# Side-chain variation in an antibody Fv directed at a bacterial DUF4242 protein

The starting design was an antibody Fv modelled with both variable domains resting against its target, a bacterial DUF4242 domain-containing protein.

Target sequence: MPRYLIERDLPGAANLTTEDLAKIARTSNDAVASLGVPYTWVTSYVAGDKIYCVHEAQDAETIREHARRGGFPCTLVAEVTNEFGPQTADLMPAR

Starting design: VH: EVQLVQSGAEVKKPGESLKISCKGSGYSSIFDLIGWVRQMPGKGLEWMGIINLHLGAPRYSPSFQGQVTISADKSITTAYLQWSSLKASDTAMYYCARTDHKYPPWALALWGQGTLVTVSS VL: DIVMTQTPLSSPVTLGQPASISCRSSQSLQAPDGVNFLSWLQQRPGQPPRLLIYEGSNRFSGVPDRFSGSGAGTDFTLKISRVEAEDVGVYYCMQTYNYLITFGGGTKVEIK

Co-folded model of the target and the binder:
Amino acid sequence: MPRYLIERDLPGAANLTTEDLAKIARTSNDAVASLGVPYTWVTSYVAGDKIYCVHEAQDAETIREHARRGGFPCTLVAEVTNEFGPQTADLMPAR
Amino acid sequence: EVQLVQSGAEVKKPGESLKISCKGSGYSSIFDLIGWVRQMPGKGLEWMGIINLHLGAPRYSPSFQGQVTISADKSITTAYLQWSSLKASDTAMYYCARTDHKYPPWALALWGQGTLVTVSS
Amino acid sequence: DIVMTQTPLSSPVTLGQPASISCRSSQSLQAPDGVNFLSWLQQRPGQPPRLLIYEGSNRFSGVPDRFSGSGAGTDFTLKISRVEAEDVGVYYCMQTYNYLITFGGGTKVEIK
């Protein structure tokens, strides 16, 4: 399934508590279950007034439907076309 | 089922303080935002700012930064708009607008009935 | 920061005839995935604003289908296909990007 990066503009996100995050997570899991299609919530990061999520779904519309069902802001939905990290250097070793 | 009810009309003198309210009902969540809009007599709509009802952290329009205080009390699902020292030019109708969980939050689907504030000597 | 320019300022219309209102933004309101951050509001005389159209073209619940929104990016149009007496009022476009909202100056629709 395609992977998506999602940006959510949420005023006050820097003030989210662990209890708040647990409530968000329950709402998200319920929304995922309700979709009736393959869908994976991979992870989420809170940074400033933004929440950045990584989900896997068939298309961007499914990502936005999840957001509608959960009541989540959904400012940006972008397909992840590449991922790389420190280990990627090992794919092209020096001579 | 979600409704917005604003506090009643106010008649004030220049220099006085004022705090008006916008109370929501129905389901509430940490994604609920309330914004404030000013409409001066015979004029258009002006955005003042927005606040998260649960998380706080008001975000002000540049024209209103430092001129008013926006705050919230999540225990009663209420947002406030406050002046420390009113001016005659603050005479206006003030509306609140709220997100509705059935629609994108940027739609601002719910609107209060308005609070008329009159400031005159 | 985003300037919204709305025309005309006044639109006197004969009952049953169409009305068209234009809104132009100083910056694109369109997200990379195609969503437009533009709403249309109606304010009837003596009443609060109410939402008509969101995301450029989606009608809000209970809004008659004679209201339609179109456009993308920087140019948006609200059309009323057949104006009725209850449509009298002022119409505002509203950009909602980053909750630093700005409004157009308003268009007064009235029956002549």

Residues are numbered sequentially along each chain. Heavy-chain Phe31 lay against a hydrophobic patch formed by target Leu10, Ile24, Phe72 and Pro73, while CDR-H2 followed the target loop around Pro11. Salt bridges joined heavy-chain Arg59 to target Asp9 and Asp49, and light-chain Asp33 to target Arg64. All structures and binding changes were computed by structure prediction, not measured.

## 1. Heavy-chain F31M + R59M

Methionine replaced both Phe31, on the hydrophobic patch, and Arg59, beside the target aspartates. The pair was predicted to weaken binding and was dropped. Met31 kept the same neighbours, whereas Met59 touched target Pro11 and Asp49 without salt bridges. Lost charge pairing was a plausible cause, although the mutations were not separated.

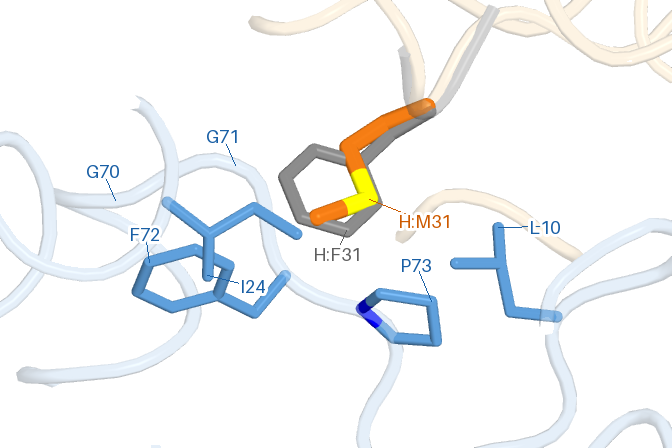
Heavy-chain F31M, with the old side chain gray, the new one orange, and target residues including Leu10, Ile24 and Phe72 blue. Dashes in these pictures mark polar contacts in a single prediction; the text goes by what most predictions agree on, which may be fewer bonds.

## 2. Light-chain F37T + N98R

Phe37 in CDR-L1 rested on target Thr75, and Asn98 in CDR-L3 grazed target Asp9. Predicted binding hardly changed, so the starting design stood. Thr37 lost contact and Arg98 approached the like charge of target Lys50. A new backbone hydrogen bond between light-chain Asp33 and target Arg64 may have compensated.

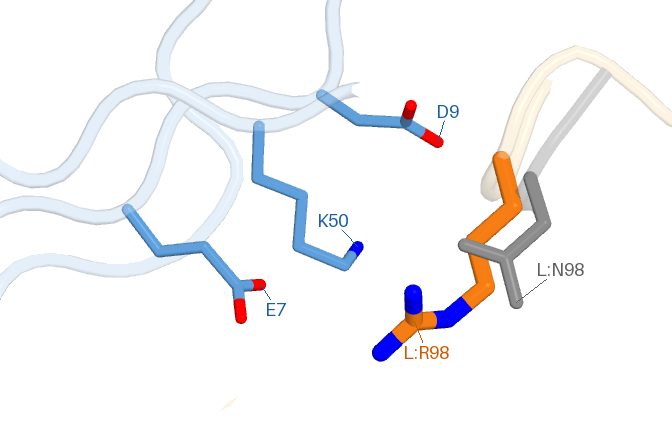
Light-chain N98R near target Glu7, Asp9 and Lys50.

## 3. Light-chain Y99N

Tyr99 in CDR-L3 leaned against target Asp9 and Pro11. The asparagine variant was a better predicted binder and became the running best. Its small amide hydrogen-bonded to Asp9, which may have helped. Heavy-chain contacts also shifted, with Ala57 reaching target Pro11 and Asn52 losing its hydrogen bond there, so the benefit need not have been local.

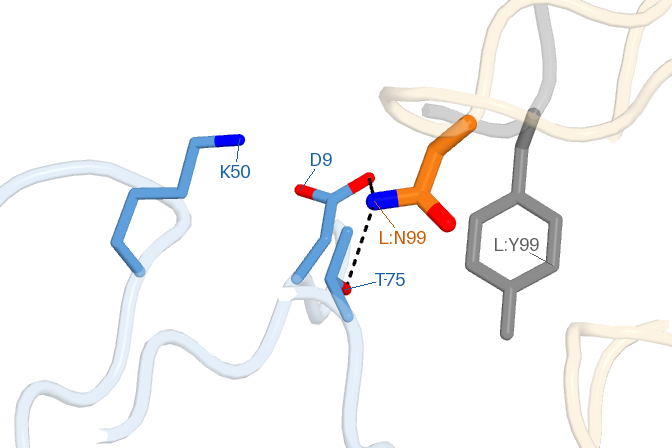
Light-chain Y99N near target Asp9, Lys50 and Thr75, with the old binder overlaid on the new pose.

## 4. Heavy-chain R59G

Glycine removed the CDR-H2 side chain that bridged target Asp9 and Asp49 and touched Pro11. Predicted binding fell sharply, and arginine stayed. Gly59 made no lasting contact. Together with the earlier methionine variant, this suggested that the acidic pair needed a long, positively charged partner.

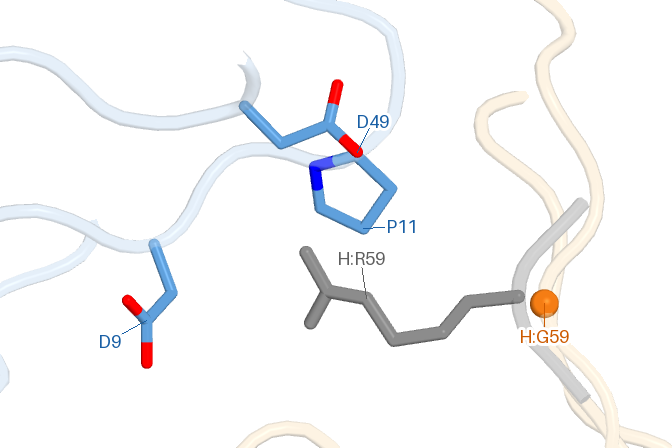
Heavy-chain R59G beside target Asp9, Pro11 and Asp49.

## 5. Heavy-chain H54Y

His54 in CDR-H2 lay against target Asp20 and hydrogen-bonded to it. Tyrosine gave a comparable predicted binder and was not adopted. It reproduced both interactions, suggesting that either polar ring could serve as a donor to this carboxylate.

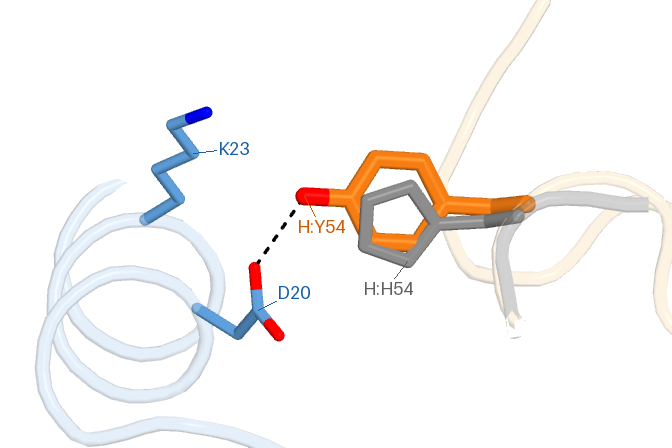
Heavy-chain H54Y beside target Asp20 and Lys23.

## 6. Heavy-chain I30Y

Ile30 in CDR-H1 sat on the target helix at Asp20, Lys23 and Ile24. Tyrosine was predicted to weaken binding and was discarded. It reached target Leu16 and hydrogen-bonded to Asp20, but heavy-chain His54 lost its hold on that aspartate. The larger ring may have crowded its neighbour, trading one interaction for another.

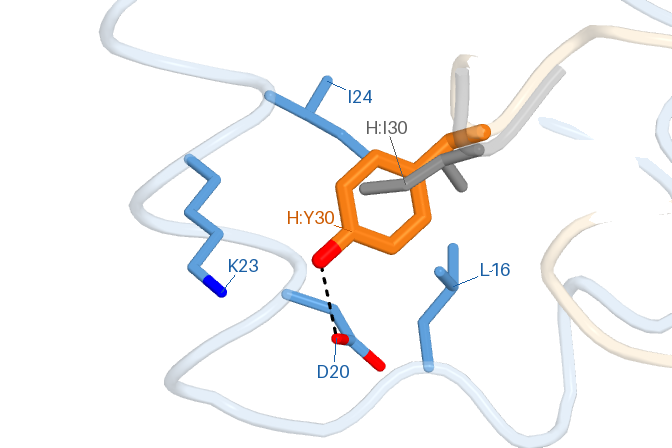
Heavy-chain I30Y among target Leu16, Asp20, Lys23 and Ile24.

## 7. Light-chain V35Y

Val35 in CDR-L1 contacted target Arg64. With tyrosine, predicted binding remained about level, leaving the running best in place. The ring met the same arginine and found no further partner, so its extra bulk apparently added little.

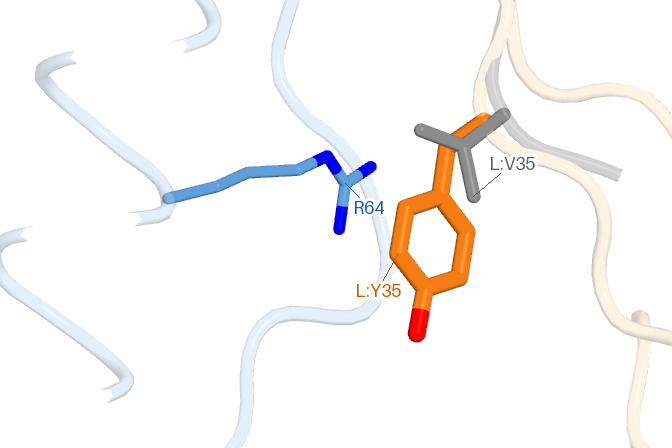
Light-chain V35Y next to target Arg64.

## 8. Heavy-chain F31H

Phe31 in CDR-H1 spanned target Leu10, Ile24, Phe72 and Pro73. The histidine variant was a much poorer predicted binder and went no further. Of those partners, only Phe72 remained. A smaller, more polar ring probably covered the hydrophobic patch poorly and was costlier to withdraw from water.

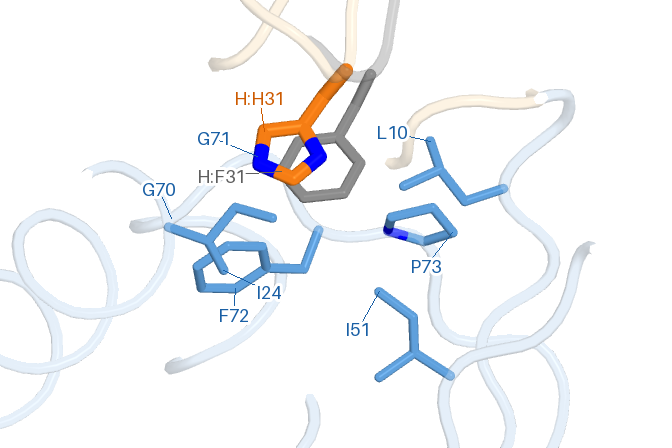
Heavy-chain F31H amid target residues including Leu10, Ile24, Phe72 and Pro73.

## 9. Heavy-chain W106M

Trp106 in CDR-H3 only brushed target Asp9, Pro11 and Pro73. Methionine made little difference to predicted binding, and tryptophan was retained. Met106 had no persistent target contact, implying that the indole had contributed little in this pose.

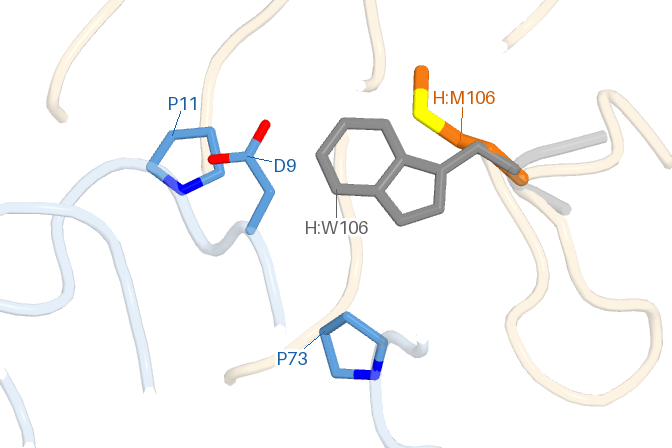
Heavy-chain W106M near target Asp9, Pro11 and Pro73.

## 10. Light-chain A31Q

Ala31 in CDR-L1 lay just within reach of target Arg64 and Thr75. Glutamine was predicted to strengthen binding and entered the running best. The longer side chain also skimmed target Leu76, but its contacts remained marginal and did not explain the gain.

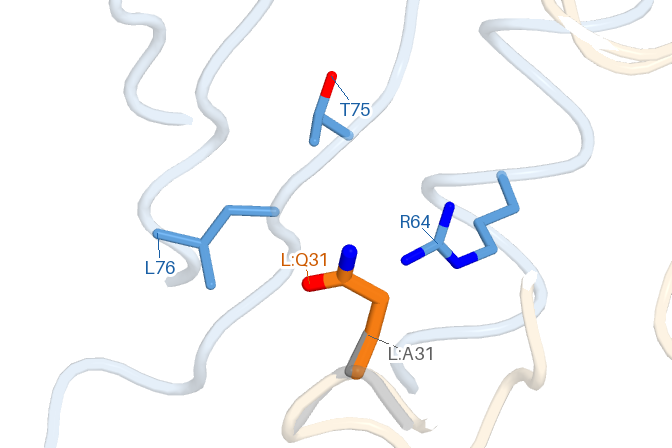
Light-chain A31Q near target Arg64, Thr75 and Leu76.

## 11. Light-chain N99Y

This mutation restored the original tyrosine in place of Asn99, which in the running best touched target Asp9 without a hydrogen bond. The result was a poorer predicted binder, so asparagine stayed. Tyr99 also touched Asp9. The preference agreed with variant 3, although these contacts could not account for it.

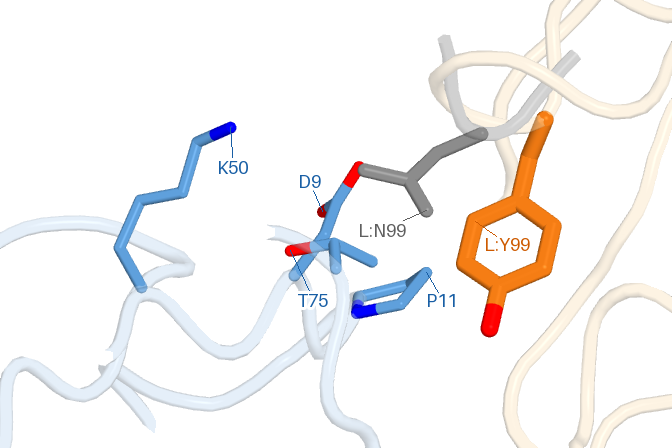
Light-chain N99Y near target Asp9, Pro11, Lys50 and Thr75.

## 12. Light-chain D33P + F37Y

In CDR-L1, Asp33 touched target Ala60 and paired with Arg64, while Phe37 lay against target Arg64 and Thr75. Together the mutations were predicted to weaken binding greatly, and neither was kept. Tyr37 hydrogen-bonded to the Thr75 backbone, but Pro33 retained only the Ala60 contact. The missing salt bridge, or proline's constraint on the loop, may have outweighed the new bond, though neither mutation was tested alone.

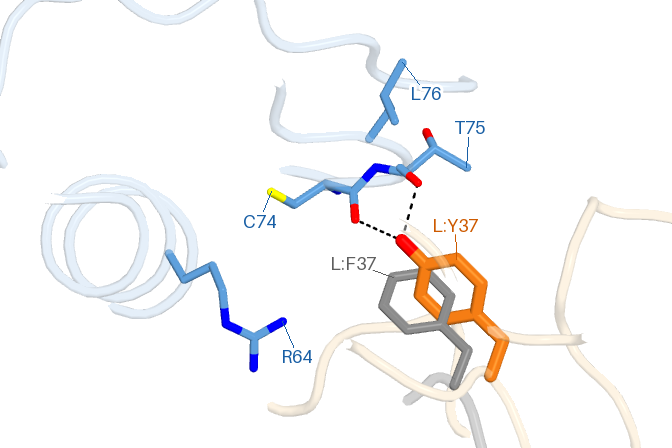
Light-chain F37Y beside target Arg64, Cys74, Thr75 and Leu76.

## 13. Light-chain D33M

Here Asp33, the charged partner of target Arg64, was changed by itself. Methionine produced a far poorer predicted binder and was rejected. Met33 reached target Val77 and made a backbone hydrogen bond with Arg64, but the salt bridge was gone. Neutral contacts apparently could not replace the negative charge.

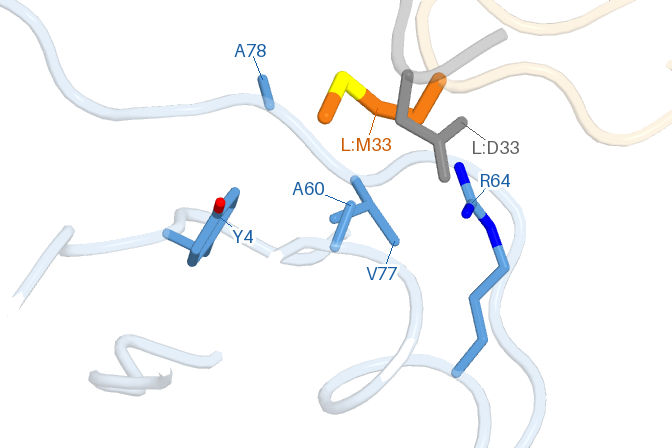
Light-chain D33M near target residues including Ala60, Arg64 and Val77.

## 14. Heavy-chain I30V + T99V

Ile30 contacted target Asp20, Lys23 and Ile24, whereas Thr99 in CDR-H3 had no regular target partner. Predicted binding strengthened, and both mutations were carried forward. Val30 settled against target Leu16 and Ile24, Val99 stayed off the target, and heavy-chain His101 gained contact with target Phe72. A compact side chain may have suited the helix, or Val99 may have adjusted CDR-H3; the credit could not be assigned.

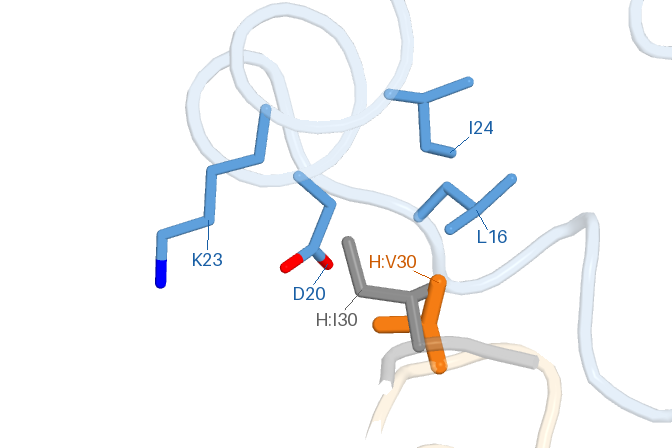
Heavy-chain I30V among target Leu16, Asp20, Lys23 and Ile24.

## 15. Heavy-chain P104G

Pro104 in CDR-H3 made no sustained contact with the target. Glycine yielded a better predicted binder, which became the running best. Gly104 was likewise out of contact, but heavy-chain Lys102 now met target Arg68, and heavy-chain Trp106 met target Pro11. A freer backbone probably let these neighbours approach the surface.

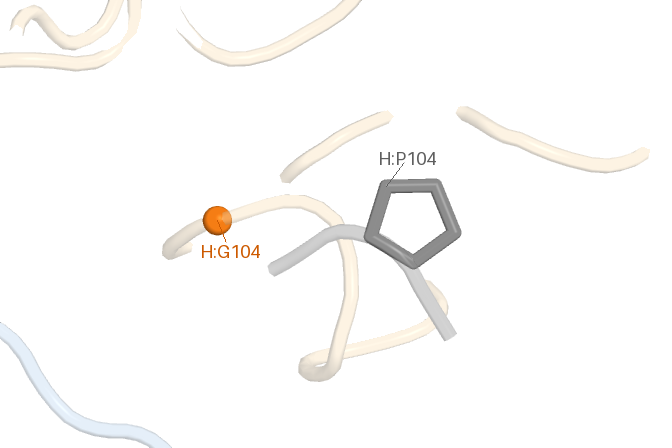
Heavy-chain P104G, with the old binder overlaid on the new pose and no target residue near enough to draw.

## 16. Heavy-chain L55I + light-chain N99W

Heavy-chain Leu55 rested on target Gly12 and Leu16, and light-chain Asn99 hydrogen-bonded to target Asp9. The pair left predicted binding essentially unchanged and was not retained. Ile55 kept leucine's contacts, while Trp99 merely grazed Asp9. Gains elsewhere, including a hydrogen bond from light-chain Gln31 to the target Thr75 backbone, may have offset that loss.

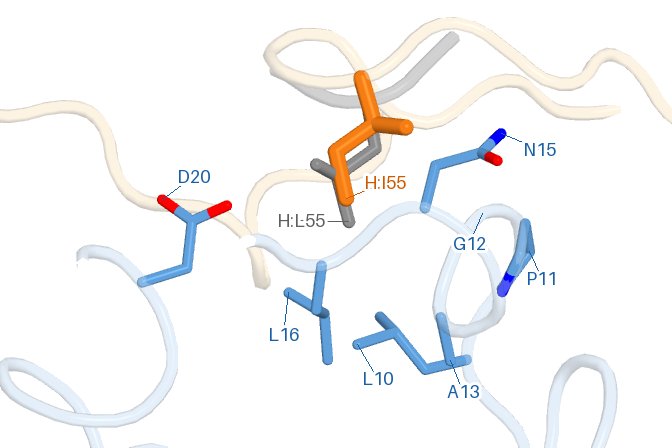
Heavy-chain L55I beside target residues including Pro11, Gly12 and Leu16.

## 17. Heavy-chain H101F + A107D

Within CDR-H3, His101 lay against target Phe72 and Pro73, and Ala107 had no stable target contact. The variant was a similar predicted binder, so the running best stood. Phe101 kept the same partners and Asp107 found none, suggesting that either ring fitted and that the added charge was tolerated.

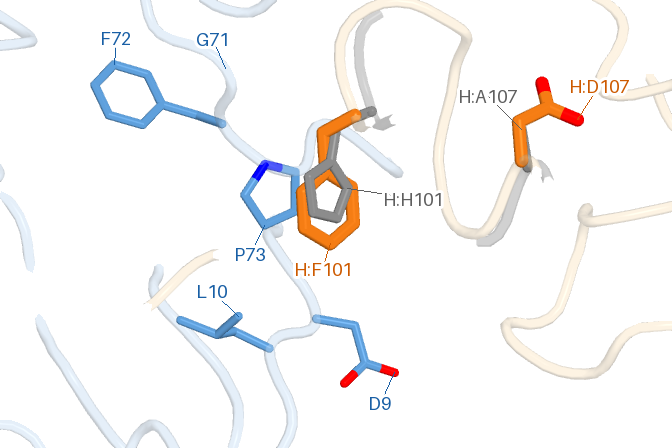
Heavy-chain H101F + A107D with target residues including Asp9, Phe72 and Pro73.

## The final design and what the predictions favored

The best design overall was variant 15, carrying heavy-chain I30V + T99V + P104G and light-chain A31Q + Y99N. It was a far better predicted binder than the start, with a confidently modelled interface.

Final design: VH: EVQLVQSGAEVKKPGESLKISCKGSGYSSVFDLIGWVRQMPGKGLEWMGIINLHLGAPRYSPSFQGQVTISADKSITTAYLQWSSLKASDTAMYYCARVDHKYGPWALALWGQGTLVTVSS VL: DIVMTQTPLSSPVTLGQPASISCRSSQSLQQPDGVNFLSWLQQRPGQPPRLLIYEGSNRFSGVPDRFSGSGAGTDFTLKISRVEAEDVGVYYCMQTYNNLITFGGGTKVEIK

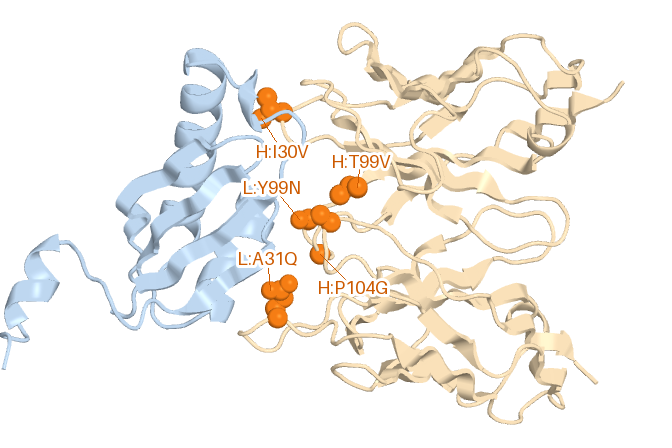
The final complex, with the target pale blue, the binder pale orange and side chains that differ from the start as orange spheres.

The predictions favored three anchors: a hydrophobic aromatic ring at heavy-chain 31 for the patch around target Phe72, arginine at heavy-chain 59 for target Asp9 and Asp49, and aspartate at light-chain 33 for target Arg64. Around these, they preferred asparagine over tyrosine at light-chain 99, glutamine at light-chain 31, flexible glycine at heavy-chain 104, and valines at heavy-chain 30 and 99, assessed only together. Heavy-chain 54 and 106 and light-chain 35 tolerated the replacements tried. The changes to avoid, by these predictions, were neutralizing either charged anchor, placing a polar ring on the hydrophobic patch at heavy-chain 31, and putting bulky tyrosine against the target helix at heavy-chain 30.